# Editing a nanobody against an ArnR1-like winged helix protein

The target is an ArnR1-like winged helix-turn-helix domain-containing protein from Myxococcota, possibly just one domain of it. The site is a largely hydrophobic patch of helices and adjoining loops that also includes acidic side chains.

Target sequence: MNGFADTQALPLLRLIVELRDADIPSNAVYLAAVSEYDHDAIDACLALLEAEQLICWSARGEQWTPTLRGLAIALNLPSFELGKPSFASSSSVKVA

Starting nanobody (VHH, 112 residues): EVQLVESGGGLVQAGGSLRLSCVASGITVSEEILAWYRQPPGNERDWVATIVNNFIRYADSVKGRFTVSRDNAKNTLYLQMNSLEPEDTATYYCWDLQNEIWGQGTLVTVSS

The two are predicted to dock like this:
């Protein structure tokens, strides 16, 4: 889990926000269809993002949606009220 | 019946350009999630690019060199490939997510 999920979770979170802005569902099938990530990589990253409360599952939309905290992190907004997840503190993770 | 037919493949020298076409029938290209994949000889299929409506995303290895577009009047998806490298040698496939249909592929060979 460490390493790969730590380096790819933030890019995947940004992809989820990107798809939301494009009105494209962010489920595992669509995430795989628009990226190089395989299913295992996607599942690992989604689990980490959910555990950090950056995304939540929308049963009605059958997709992942960013939380307010997740959106702030993905957009690199001031986080004085939201807290930064530990994996986002890595200098190897690029901010879009 | 949904069909995707790729064409435009061939032999090209490194640094060259090539445009691939994917002619669709049984679907409307502007309404589908369509992708380009490629399969290098002896390897798995690799994602190249996907288009959804006006949203286009590219694999890192092809960004800045490859461009996806479509012509809705001809119901055709295009892949413009510039600055080709030998590692771009592969059979290129068009893919439709909703119908889970692949084309037959078109071979691109890039010689050094």

All structures and binding outcomes here are computed predictions rather than measurements. Numbering is sequential along each chain and follows no antibody scheme. Each edit is made to the current lead, initially the starting nanobody.

## Round 1: phenylalanine 55 to valine

Phe55, in CDR2, rests against the target's Glu18, Leu19, Ala22 and Ile24. Compared with the current lead, the valine variant is predicted to bind far more weakly. It has no reliable pose; valine may be too short to cover this patch.

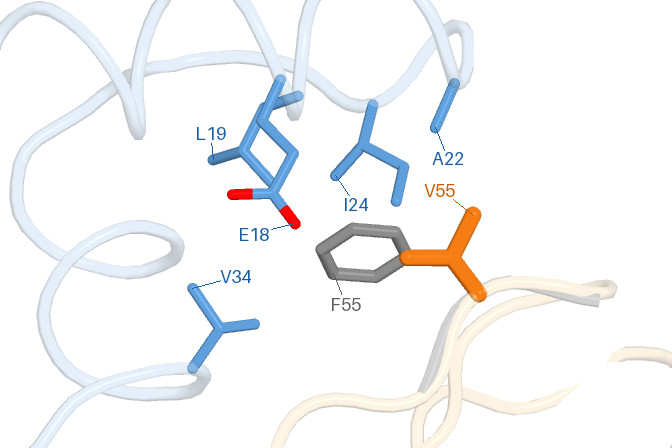
Phenylalanine 55 (gray) to valine (orange), overlaid on the earlier pose, with target Glu18, Leu19, Ala22 and Ile24 in blue. Throughout, dashed lines are the polar contacts of just the one model drawn; the text counts only contacts that most of the models share.

## Round 2: threonine 50 to asparagine

Thr50, in CDR2, touches target Ala33 and Val34 and hydrogen-bonds to the Ala33 backbone. The predicted consequence of asparagine for complex formation is a large loss. No convincing complex emerges. Asparagine can also donate a hydrogen bond, but probably with the wrong reach.

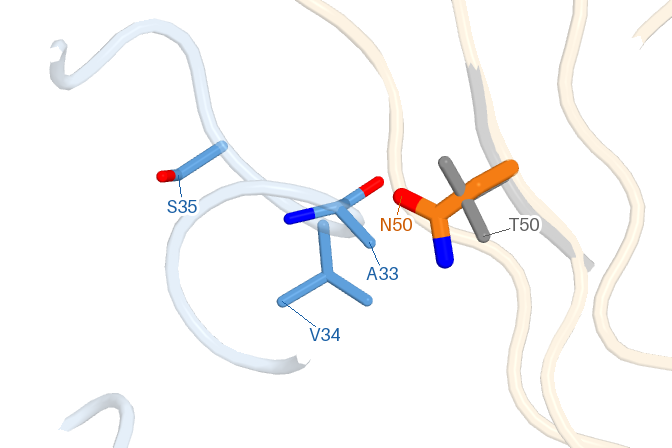
Threonine 50 to asparagine, overlaid on the earlier pose beside target Ala33, Val34 and Ser35.

## Round 3: arginine 57 to methionine

Arg57, in CDR2, forms a salt bridge with target Glu18, lies against Leu15 and Val34, and hydrogen-bonds to the Val34 backbone. Taken on its own, methionine appears to strongly disfavor modeled binding. Its placement is uncertain, but a neutral, nonpolar chain cannot reproduce either polar interaction.

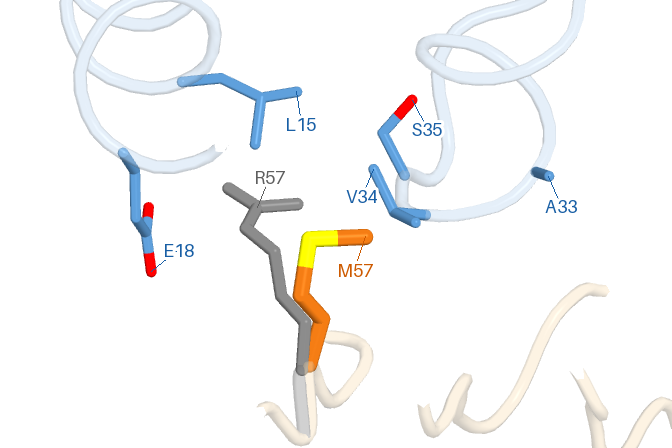
Arginine 57 to methionine, overlaid on the earlier pose near target Leu15, Glu18 and Val34.

## Round 4: phenylalanine 55 to methionine

This edit replaces the ring covering target Glu18, Leu19, Ala22 and Ile24 with a flexible chain. The expected effect on affinity is severely detrimental. No dependable pose results, suggesting that hydrophobicity alone is insufficient here.

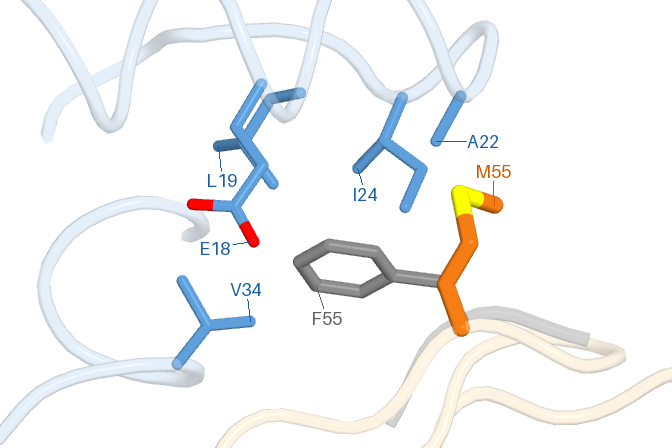
Phenylalanine 55 to methionine, overlaid on the earlier pose near target Leu19, Ala22 and Ile24.

## Round 5: threonine 50 to phenylalanine

An aromatic ring replaces the threonine bonded to the target's Ala33 backbone. The computed call on binding is strongly unfavorable. The variant cannot be placed confidently; it lacks the hydroxyl, and the ring may crowd the target.

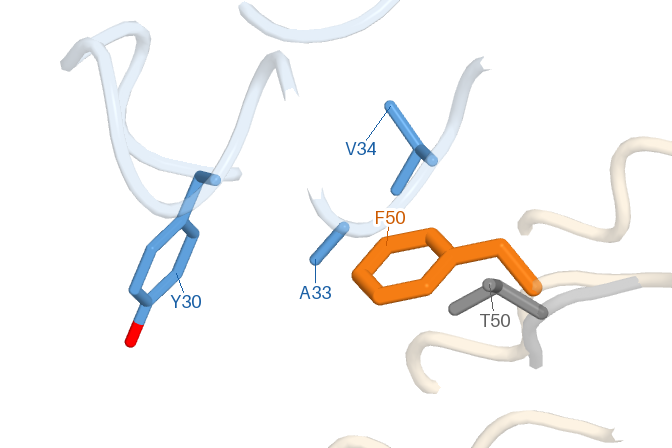
Threonine 50 to phenylalanine, overlaid on the earlier pose near target Tyr30, Ala33 and Val34.

## Round 6: leucine 97 to glutamate

Leu97, in CDR3, touches target Val29. The glutamate variant is predicted to bind much more weakly than the current lead. Its contacts are unresolved, but burying a charge against a nonpolar surface is probably costly.

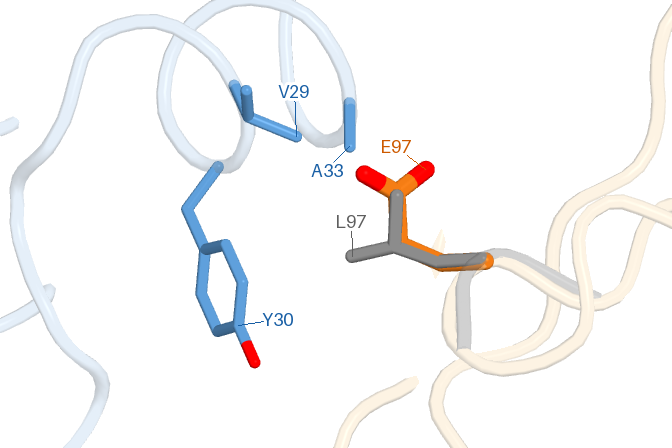
Leucine 97 to glutamate, overlaid on the earlier pose near target Val29, Tyr30 and Ala33.

## Round 7: phenylalanine 55 to arginine

Phe55 meets the target's acidic Glu18 as well as nonpolar Leu19, Ala22 and Ile24. Arginine brings a large predicted loss in complex formation. There is no trustworthy pose, and any attraction to Glu18 seems unable to replace the ring's packing.

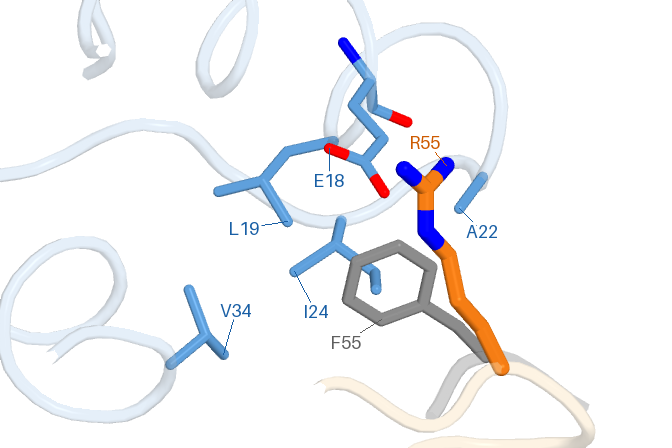
Phenylalanine 55 to arginine, overlaid on the earlier pose near target Glu18, Leu19 and Ile24.

## Round 8: valine 52 to threonine

Val52, in CDR2, sits against target Ile24, and threonine exchanges one of its methyl groups for a hydroxyl. By itself, this appears to weigh heavily against modeled binding. No clear pose is found. The shapes are similar, so polarity is the likely cause.

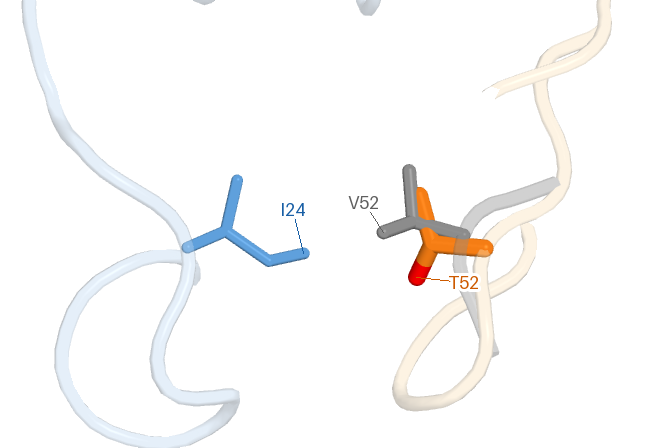
Valine 52 to threonine, overlaid on the earlier pose beside target Ile24.

## Round 9: phenylalanine 55 to isoleucine

A branched hydrocarbon replaces the ring lying on target Glu18, Leu19, Ala22 and Ile24. The expected effect on affinity is very harmful. Like valine and methionine, isoleucine yields no reliable complex, pointing to a need for the ring's size or flatness.

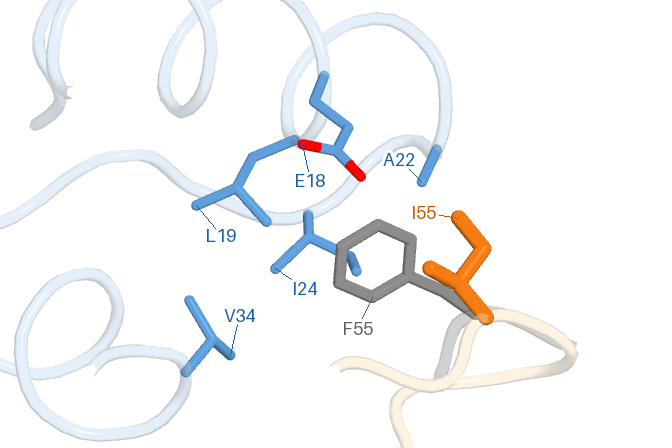
Phenylalanine 55 to isoleucine, overlaid on the earlier pose near target Leu19, Ala22 and Ile24.

## Round 10: phenylalanine 55 to asparagine

Here a small amide takes the ring's place by target Glu18, Leu19, Ala22 and Ile24. The binding prediction is highly unfavorable. The pose is undetermined, and asparagine is probably too short and polar for this surface.

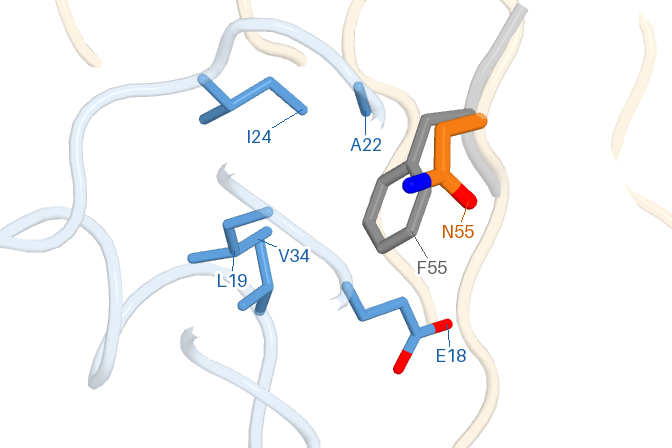
Phenylalanine 55 to asparagine, overlaid on the earlier pose near target Glu18, Leu19 and Ala22.

## Round 11: leucine 97 to valine

This edit shortens the CDR3 side chain that touches target Val29. The variant is predicted to bind more tightly than the current lead and takes its place. Val97 contacts target Ala33 instead, so a compact hydrophobic group may sit more comfortably against this helix.

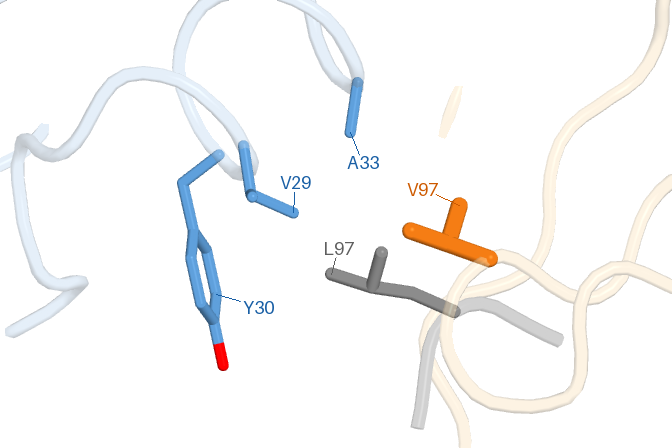
Leucine 97 to valine, with target Val29, Tyr30 and Ala33.

## Round 12: phenylalanine 55 to methionine

With Val97 carried forward, Phe55 still covers target Glu18, Leu19, Ala22 and Ile24. For complex formation, methionine means a large computed loss. Again no credible pose emerges, so the apparent need for the ring persists after the CDR3 edit.

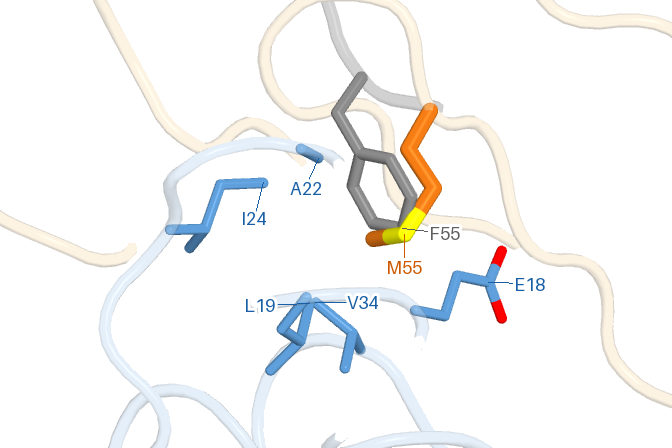
Phenylalanine 55 to methionine, with target Glu18, Leu19, Ala22 and Ile24.

## Round 13: arginine 57 to methionine

In the current lead, Arg57 retains its salt bridge to target Glu18 and its contacts with Leu15 and Val34. Methionine alone appears to strongly disfavor predicted binding. The variant has no settled placement, again plausibly because the charged, hydrogen-bonding tip is missing.

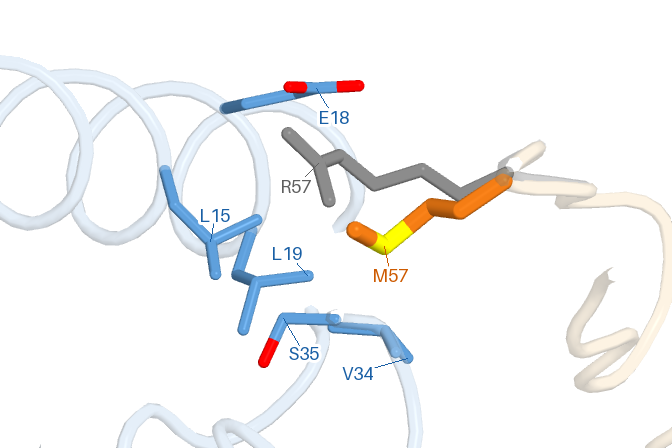
Arginine 57 to methionine, overlaid on the earlier pose near target Leu15, Glu18 and Val34.

## Round 14: valine 52 to threonine

Val52 still leans on target Ile24 in the Val97 design. The expected effect of threonine on affinity is detrimental. Thr52 only grazes Ile24, consistent with a hydroxyl suiting that nonpolar neighbor poorly. The nanobody gains a backbone hydrogen bond from Asp60 to target Glu36 and a contact from Val97 to target Tyr30, but these apparently do not compensate.

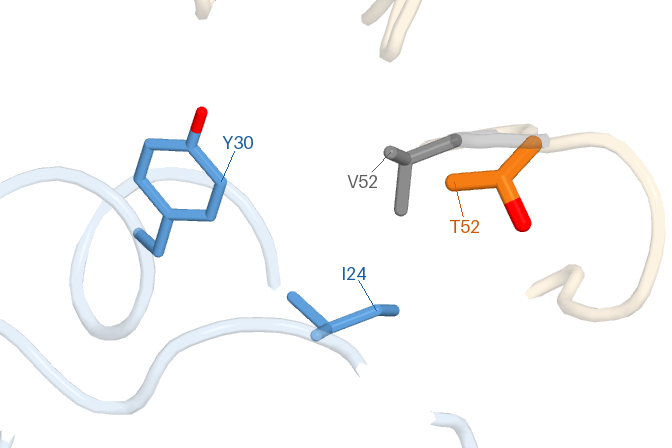
Valine 52 to threonine, with target Ile24 and Tyr30.

## Round 15: arginine 57 to phenylalanine

A ring replaces the arginine that pairs with target Glu18 and touches Leu15 and Val34. The computed verdict on binding is strongly unfavorable. No firm pose results. As with methionine, hydrophobic bulk seems a poor substitute for the polar interactions.

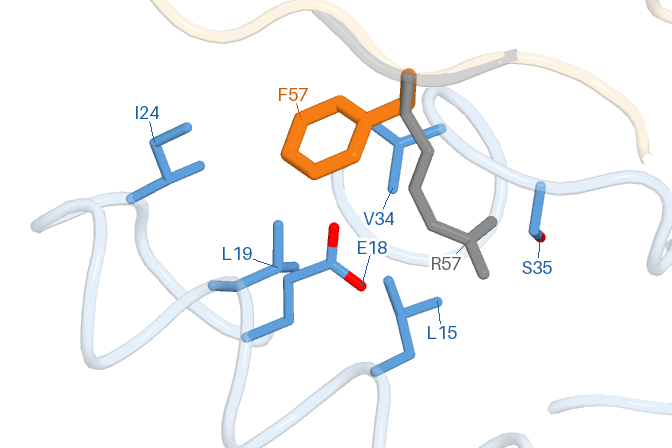
Arginine 57 to phenylalanine, overlaid on the earlier pose near target Leu15, Glu18 and Val34.

## Round 16: threonine 50 to isoleucine

Thr50 hydrogen-bonds to the target's Ala33 backbone and touches Ala33 and Val34. Against the current lead, the isoleucine variant is predicted to bind far more weakly. It lacks a reliable pose. Isoleucine keeps threonine's branching, which suggests that the hydroxyl or the small size matters.

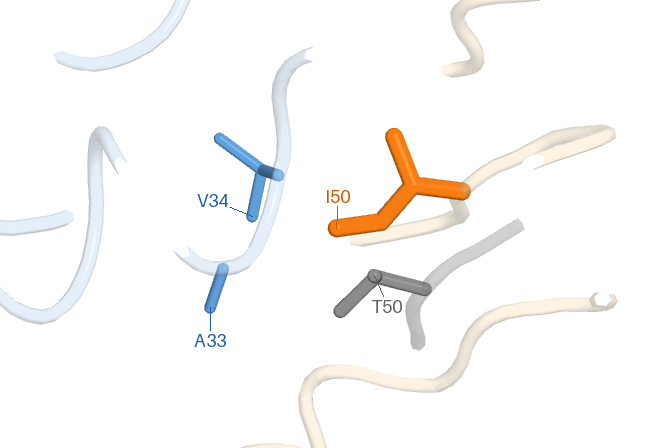
Threonine 50 to isoleucine, with target Ala33 and Val34.

## Round 17: isoleucine 33 to methionine

The nanobody's Ile33, in CDR1, lies against target Tyr30. The predicted consequence of methionine is a gain in binding, and this variant becomes the current lead. Met33 keeps the Tyr30 contact. Elsewhere, framework Trp47 adds packing against target Ala33, Asp60 gains a backbone hydrogen bond to target Glu36, and Val97 reaches target Tyr30. The flexible, unbranched methionine may let the surrounding interface settle closer.

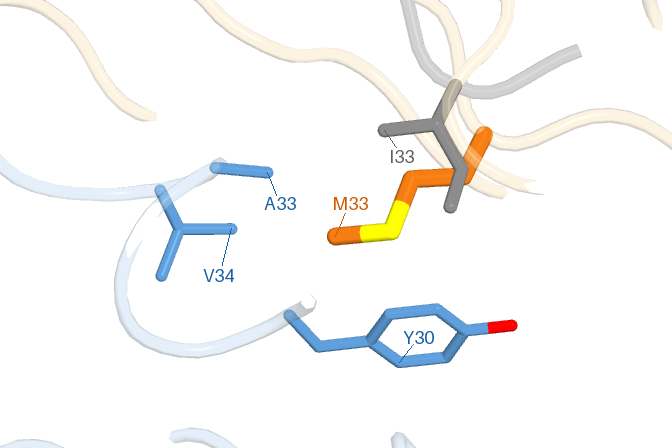
Isoleucine 33 to methionine, with target Tyr30, Ala33 and Val34.

## Round 18: threonine 50 to isoleucine

With Met33 and Val97 in place, Thr50 touches target Val34 and still bonds to the Ala33 backbone. Taken alone, isoleucine appears to sharply weaken modeled binding. Its pose is again uncertain, and the lost hydrogen bond or added bulk remains the likely explanation.

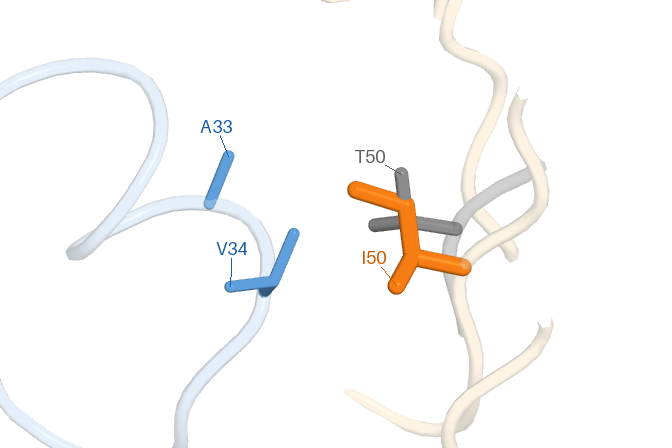
Threonine 50 to isoleucine, beside target Ala33 and Val34.

## Round 19: valine 97 to isoleucine

Val97 contacts target Tyr30 and Ala33, and isoleucine extends it by one carbon. The expected effect on affinity is detrimental. Ile97 touches the same residues, so the contacts do not explain the result, although valine also outperforms the larger leucine.

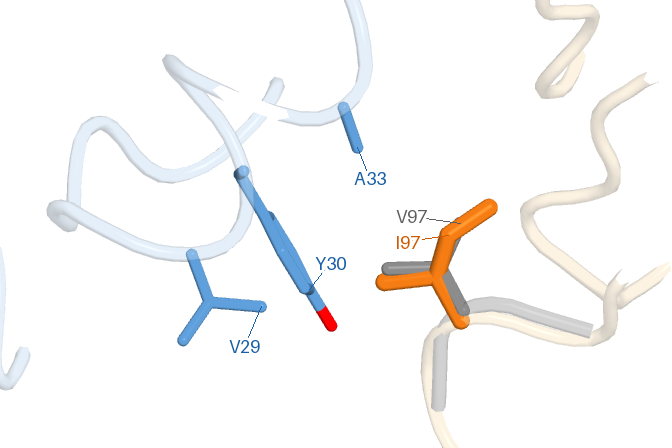
Valine 97 to isoleucine, with target Val29, Tyr30 and Ala33.

## The resulting design

The best design combines leucine 97 to valine with isoleucine 33 to methionine. It is predicted to bind far better than the starting nanobody, with moderate confidence in the modeled interface.

Final sequence: EVQLVESGGGLVQAGGSLRLSCVASGITVSEEMLAWYRQPPGNERDWVATIVNNFIRYADSVKGRFTVSRDNAKNTLYLQMNSLEPEDTATYYCWDVQNEIWGQGTLVTVSS

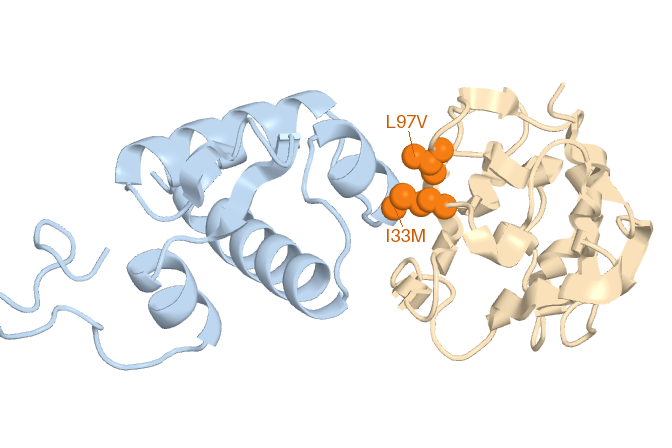
The final complex, with the target pale blue, the nanobody pale orange and its edited side chains as orange spheres.

## What this target wants from a binder

The predictions favor keeping the CDR2 core intact. That means the Phe55 ring over target Leu19, Ala22 and Ile24, nonpolar Val52 beside Ile24, positively charged Arg57 paired with target Glu18, and the small hydroxyl-bearing Thr50 bonded to the target's Ala33 backbone. The nanobody's Trp47, Ala59 and Asp60 meet the target stretch from Ala33 to Glu36, and its Gln98 touches target Tyr30, but these positions are untested.

Around target Tyr30 and Ala33, the predictions prefer a flexible methionine at nanobody position 33 and a compact valine at 97. They argue against negative charge or extra bulk at 97, polarity at 52, larger residues at 50, hydrophobic replacements at 57 and nonaromatic side chains at 55.